Q: A lone tryptophan sits near the end of my target, a DJ-1/PfpI domain-containing protein from Euteleostomi. How does my nanobody meet it and the surface around it?

The target sequence: MAGKRALVILAKGAEEMETVIPVDVMRRAGIAVTVAGLAGKEPVQCSRDVMICPDSSLEDARKQVWF

The starting nanobody: QVQLQESGGGLVQAGGSLRLSCAASGSIYSINPAGWYRQAPGKEREFVAGIRSSGATKYADSVKGRFTISRDNAKNTVYLQMNSLKPEDTAVYYCAVRLIFEFEGTTIYILDLQYWGQGTQVTVSS

Modelled complex:
Amino acid sequence: MAGKRALVILAKGAEEMETVIPVDVMRRAGIAVTVAGLAGKEPVQCSRDVMICPDSSLEDARKQVWF
Amino acid sequence: QVQLQESGGGLVQAGGSLRLSCAASGSIYSINPAGWYRQAPGKEREFVAGIRSSGATKYADSVKGRFTISRDNAKNTVYLQMNSLKPEDTAVYYCAVRLIFEFEGTTIYILDLQYWGQGTQVTVSS
Repeated sequence: MAGKRALVILAKGAEEMETVIPVDVMRRAGIAVTVAGLAGKEPVQCSRDVMICPDSSLEDARKQVWF
Repeated sequence: QVQLQESGGGLVQAGGSLRLSCAASGSIYSINPAGWYRQAPGKEREFVAGIRSSGATKYADSVKGRFTISRDNAKNTVYLQMNSLKPEDTAVYYCAVRLIFEFEGTTIYILDLQYWGQGTQVTVSS
């Protein structure tokens, strides 16, 4: 898993545990995780009203994705 | 879960053309690197062509100048235009995209692992 990368696309209404737990587990495993907001880089209101701050907007994050 | 649907394979005479399509459902396909691989009988699966989120492309040397990869973001579909086909192009062609996990309001792509379609047969007769 070290050397792997992940892109997490976060949209309004996301379930917090389904978002945060995979991000936490992947980062503990050495995976380089970018959390990208679908609608921009502003905090995202999730389904239980937790506000999650993306690392970047999806627009910006997709520029860094390599095949 | 992303589903990849490959189409456009078939039997064609040498010198002919085929266009392969790979439609994705249930995901934001337009942002993911995608590519085509092929596997001939008794050989290992090999890279054919790839396209990055930026639109930048890469090709195997054996297909440069003959094959073109493209993407239609509106249709969430990746294409492989295959011209000047040769018998050695005979293979099962697989569409590939990054590994995806989908949750409520969250989509996760594992960028360095690939998800494969079922494959489409291309047969080039002499």

A: With each chain numbered sequentially, that tryptophan is target W66, and it lies against the binder's CDR2. Binder CDR3 pairs, backbone to backbone, with the target strand carrying R5, L7 and I9. All structures and binding effects here are computed rather than measured, and may be mistaken.

Q: Call the best design so far the template. After R98→I + E104→R, does it bind more or less avidly?

A: Less avidly, the prediction suggests. In CDR3, binder R98 hydrogen-bonds to the backbone of target W66 and F67, while binder E104 makes backbone bonds to target E15 and E18. Both sit near like charges, yet replacing them leaves no reliable binding pose. Isoleucine cannot make arginine's side-chain hydrogen bonds, which may matter, but either mutation could be responsible.

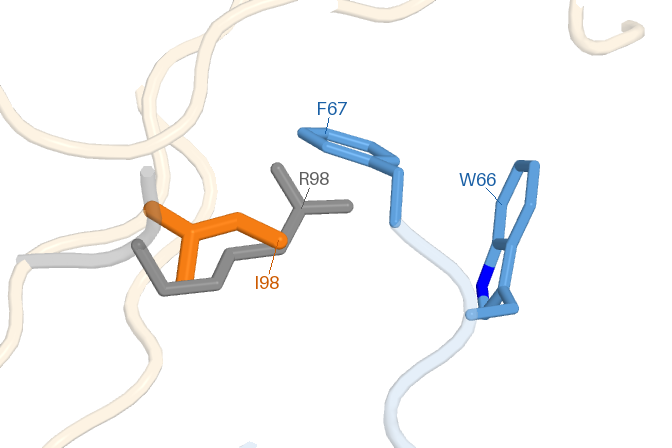
R98→I beside target W66 and F67, with the old side chain gray, the new one orange and target residues blue. Here and below, any dashes link polar atoms that lie close in one sampled model; the discussion ignores those that don't recur across predictions.

Q: Does the S30→Q + T107→Y mutant retain, exceed or fall short of the template's binding?

A: It is predicted to retain it, and the template stays. Binder position 30, in CDR1, has no steady contact either way. In CDR3, Y107 keeps the backbone bond to target I9 and also leans on that residue, with no net gain for the pair.

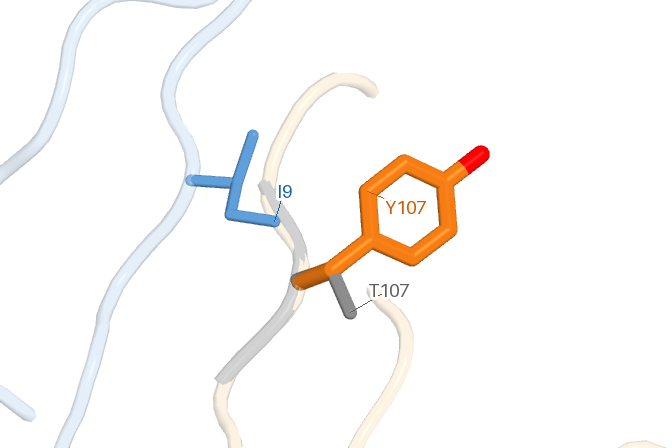
T107→Y beside target I9.

Q: Does D112→G favour or disfavour binding?

A: It disfavours predicted binding. Binder D112, in CDR3, rests against target K4 and holds target R5 through a salt bridge and a hydrogen bond to its backbone. Glycine has no side chain to offer this basic patch, which may be why the mutant's placement becomes uncertain.

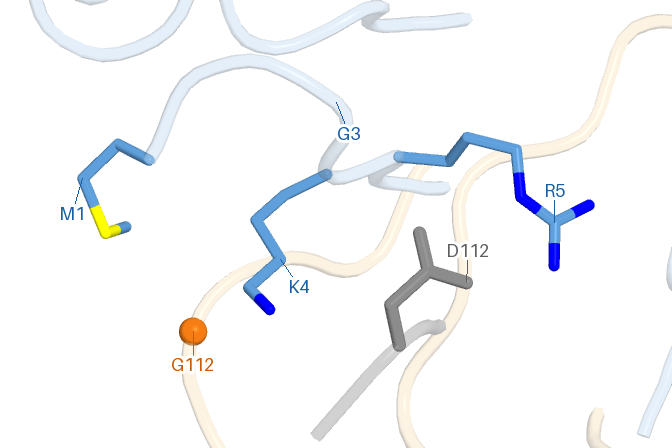
D112→G laid onto the template's pose, near target K4 and R5.

Q: Would ordering G105→L give me a better binder than I have now?

A: No, a worse one is expected. Binder G105, in CDR3, shares a backbone hydrogen bond with target A11, and with leucine no dependable pose emerges. The loop may need glycine's small size or its unusual backbone angles.

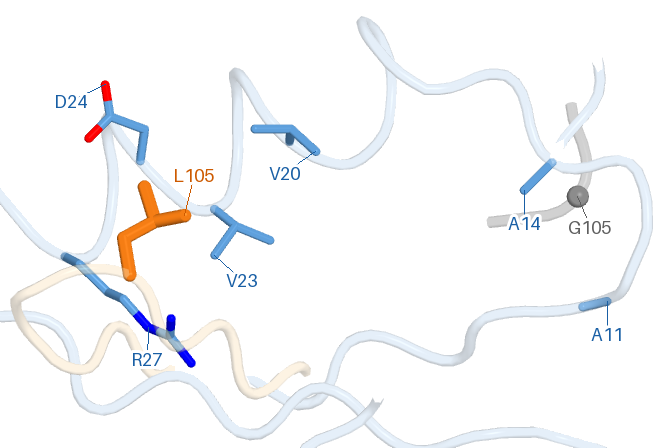
G105→L laid onto the template's pose, near target A11, A14 and V20.

Q: After D112→K, is binding more or less avid?

A: Less avid, as modelled, and the complex is poorly defined. Lysine puts a positive charge where the binder's aspartate meets target K4 and R5. Repulsion is plausible, but since glycine also does worse, losing the aspartate may be enough.

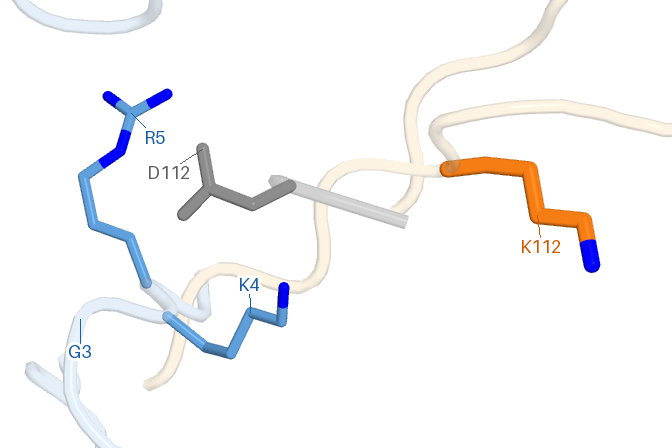
D112→K laid onto the template's pose, near target G3, K4 and R5.

Q: Determine whether Y109→M + I110→L retains, exceeds or falls short of the template's binding.

A: It exceeds it in the prediction and becomes the template. In CDR3, binder M109 keeps the backbone bond to target L7 but gives up tyrosine's contact with target I9, which binder T107 now touches. Binder L110, like the isoleucine, only grazes target R5, A6 and M26. The strands may fit together better, but the contacts don't show which mutation helps.

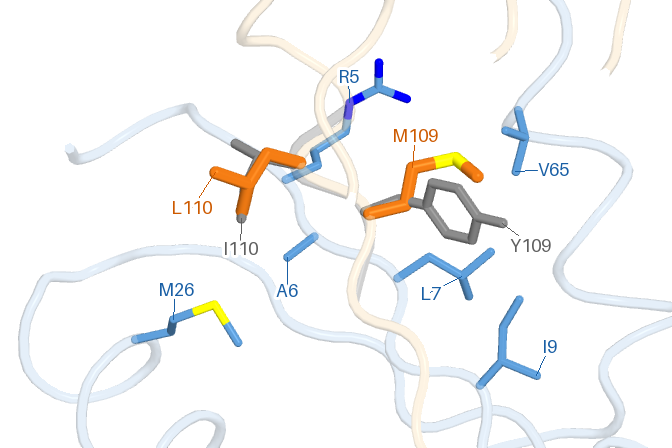
Y109→M + I110→L near target R5, L7, I9 and M26.

Q: Comment on whether K58→Q favours or disfavours binding.

A: It is predicted to do neither, so K58 stays. Lysine and glutamine at this CDR2 position both lie against target W66, suggesting that the contact needs no positive charge.

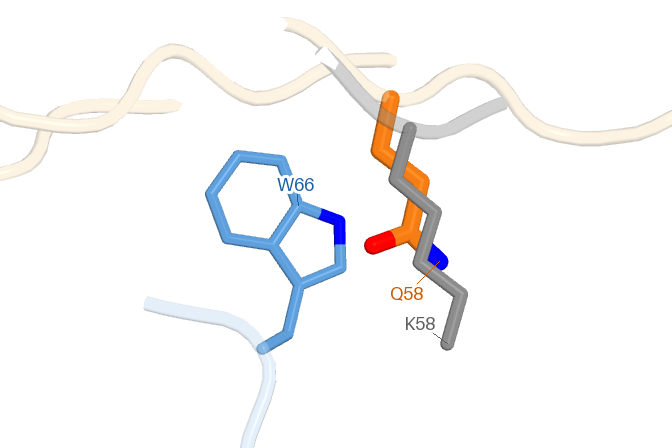
K58→Q beside target W66.

Q: Would I108→L + L111→T be a better binder to order?

A: No, a worse one, by the prediction. Binder I108 nestles among target V8, P22 and M26, between strand and helix, whereas leucine reaches only M26. Further along CDR3, T111 keeps the backbone pairing with target R5 and adds a hydrogen bond there. It still touches target L7 and V65 but loses leucine's packing against R5 and A6. Poorer hydrophobic filling at either position could explain the drop.

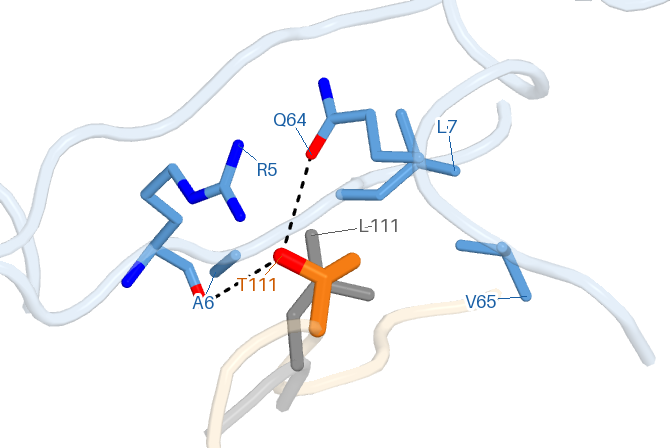
L111→T among target R5, A6, L7 and V65.

Q: With G105→V + L111→K, does the nanobody bind more or less avidly?

A: Far less avidly, it is predicted, with no trustworthy pose. Valine adds branched bulk where binder G105 meets target A11, and lysine brings charge to where binder L111 lies against the nonpolar target A6, L7 and V65. Both look unfavourable, though their shares can't be separated.

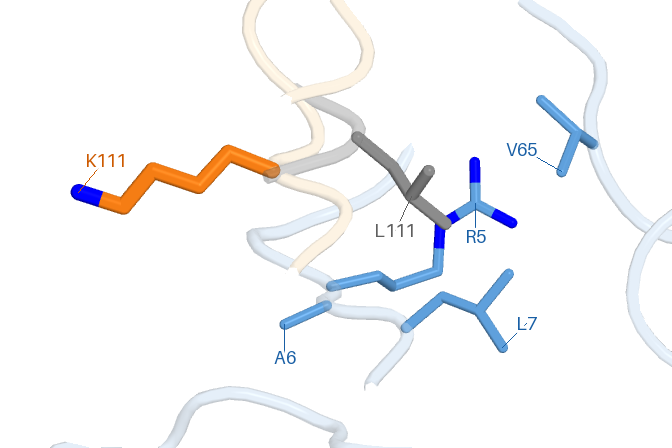
L111→K among target R5, A6, L7 and V65.

Q: Does G105→D match the template's binding, exceed it or fall short?

A: Its computed binding falls far short. The binder can no longer be placed with confidence, so the backbone bond to target A11 is in doubt. As with leucine, a side chain may simply not fit, and the acidic target E15 and E18 nearby could add repulsion.

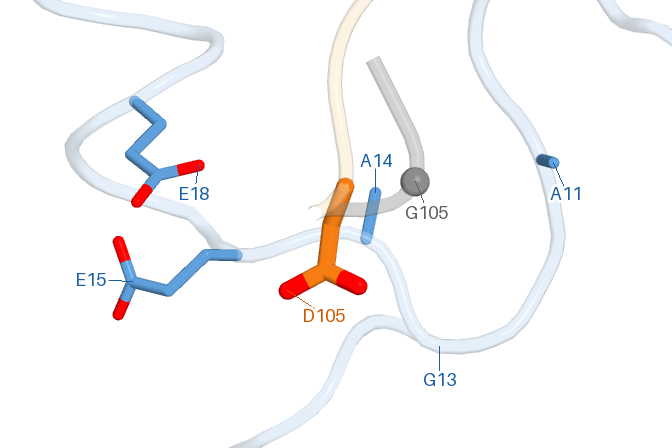
G105→D near target A11, E15 and E18.

Q: Is T57→D favourable or unfavourable for binding?

A: Neither, as modelled, and it isn't carried forward. This CDR2 position makes no lasting target contact as threonine or as aspartate.

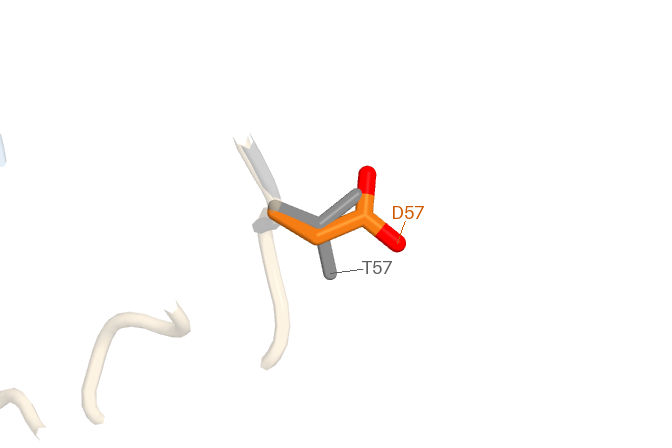
T57→D with the old binder laid onto the new pose and no target residue close enough to draw.

Q: Would ordering R52→M + G105→D get me a better binder?

A: No, a far worse one is expected, with no settled pose. In this template, binder R52 in CDR2 touches target R62, positive against positive, and methionine would remove that repulsion. But G105→D, at the contact with target A11, causes a large drop alone, so this says little about methionine.

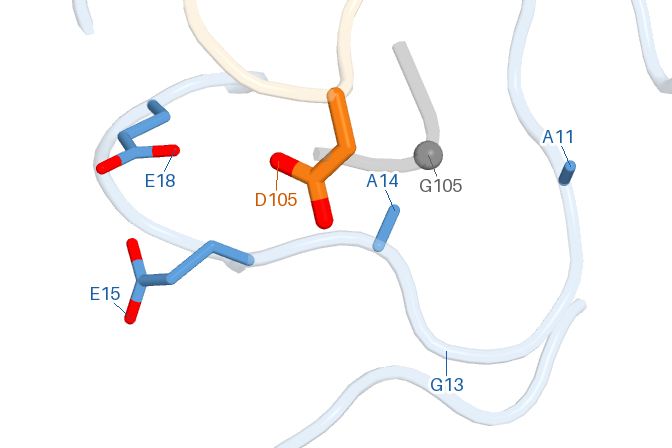
G105→D in the double mutant, near target A11, E15 and E18.

Q: After L113→Y, does it bind more or less avidly?

A: More avidly, the prediction suggests, and this becomes the template. Binder L113, in CDR3, has no steady partner, whereas tyrosine lies against target K4. An aromatic ring suits lysine's long, positively tipped side chain, and probably extends the interface at this end of the strand.

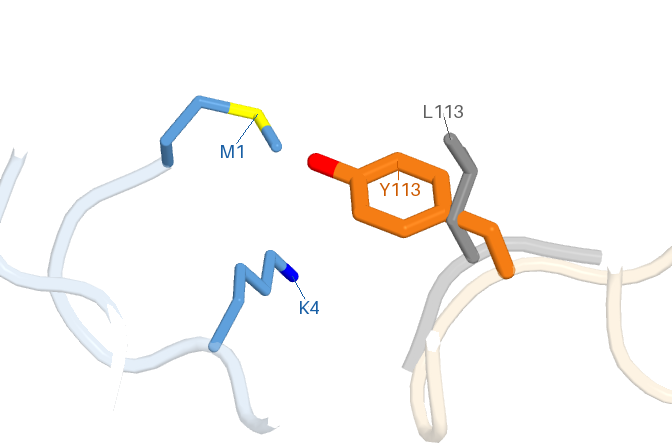
L113→Y near target M1 and K4.

Q: Does R52→Y + Q114→K retain, exceed or fall short of that template's binding?

A: It retains it, as computed, and neither mutation is kept. Binder R52 now rests against target W66, and tyrosine touches both W66 and F67. Binder position 114, in CDR3, makes no steady contact either way. The added aromatic contact brings the pair no evident benefit.

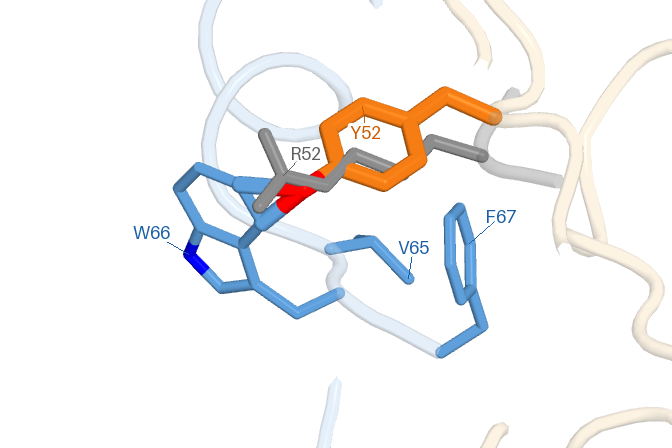
R52→Y beside target V65, W66 and F67.

Q: Comment on whether T106→V + D112→E favours or disfavours binding.

A: It disfavours modelled binding. In CDR3, valine keeps touching target T19 and reaches A14, but lacks the hydroxyl that bonds binder T106 to T19. Binder E112 keeps the salt bridge to target R5 and the K4 contact, yet loses the bond to R5's backbone. Elsewhere, binder R52 gains target F67, while binder P33 loses target V65 and W66. The missing hydrogen bonds are plausible causes, though neither mutation is isolated.

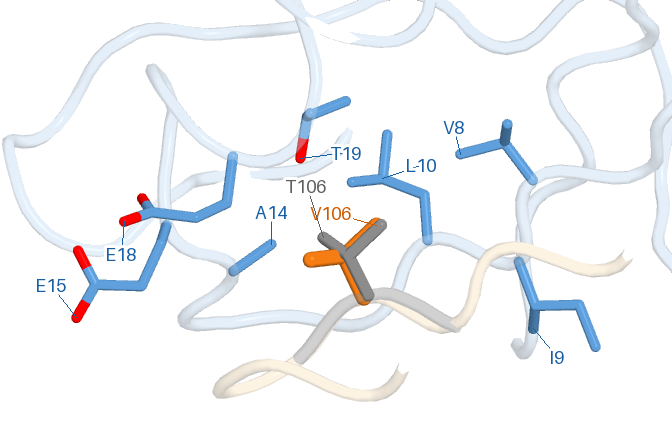
T106→V near target A14, E18 and T19.

Q: If I order S54→D, do I get a better binder?

A: Yes, a better one is predicted, and it becomes the template. Binder S54, in CDR2, only brushes target R62, while aspartate settles against it. Binder R52 also gains contact with target K63 and a hydrogen bond to its backbone. A negative charge probably helps seat the loop against this basic stretch of helix, although no salt bridge appears.

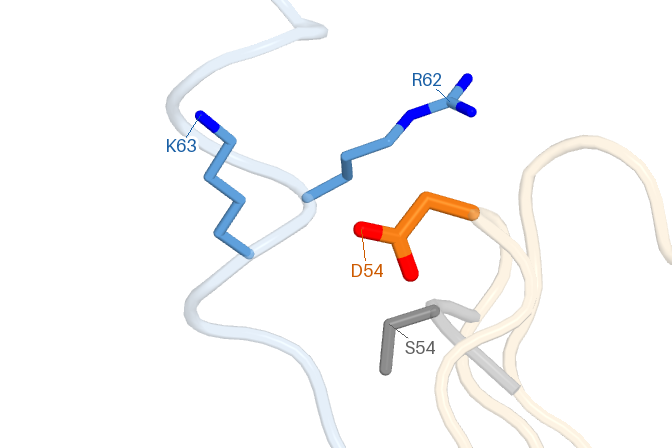
S54→D beside target R62 and K63.

Q: After A34→N, is the target bound more or less avidly?

A: Far less avidly, according to the prediction. Either residue at this CDR1 position only skims target F67, and binder S30 loses a backbone hydrogen bond to target R62. That hardly explains so large a drop. A bigger, polar side chain might disturb the nanobody's own packing.

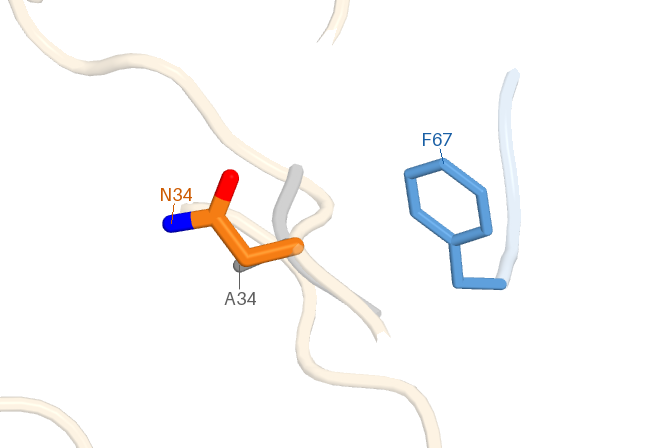
A34→N near target F67.

Q: Determine whether R52→Y alone retains, exceeds or falls short of the template's binding.

A: It is predicted to fall short. Binder R52 here lies against target K63, V65 and W66 and bonds to K63's backbone, while tyrosine touches only W66 and F67. Binder K58 also loses its packing against target W66, as does binder R98 against target F67. The same mutation is neutral alongside Q114→K in the earlier template, so arginine may matter more once D54 is present, though that comparison isn't clean.

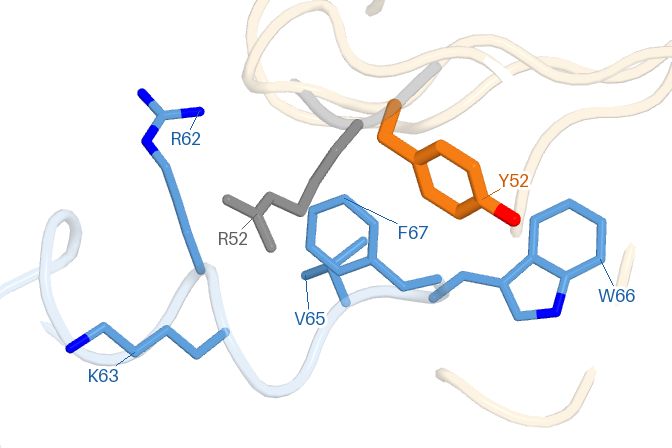
R52→Y near target R62, K63, V65, W66 and F67.

Q: Which design comes out best overall?

A: The one carrying S54→D + Y109→M + I110→L + L113→Y. Its predicted binding is far better than the starting nanobody's, and its interface is modelled with confidence.

Its sequence: QVQLQESGGGLVQAGGSLRLSCAASGSIYSINPAGWYRQAPGKEREFVAGIRSDGATKYADSVKGRFTISRDNAKNTVYLQMNSLKPEDTAVYYCAVRLIFEFEGTTIMLLDYQYWGQGTQVTVSS

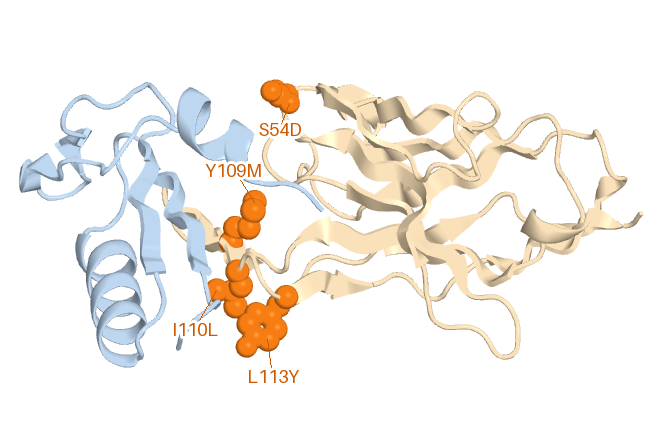
The whole final complex, with the target pale blue, the binder pale orange and side chains that differ from the start as orange spheres.

Q: So what does this target want from a binder?

A: The predictions favour a CDR3 whose backbone pairs with target R5, L7, I9 and A11 through binder positions 111, 109, 107 and 105. Along it, they favour glycine at 105, threonine at 106 for target T19, and hydrophobic I108 and L111, with M109 and L110 as a pair. Apart from glycine, those preferences rest on double mutants. The basic target K4 and R5 suit aspartate at binder 112 and tyrosine at 113.

At the target's other end, binder P33, K58 and R98 hold W66 and F67, while an acidic D54 together with R52 suits target R62 and K63. The predictions argue against adding a side chain at binder 105, removing or reversing the charge at 112, putting asparagine at 34, or trading R52 for tyrosine once D54 is in place.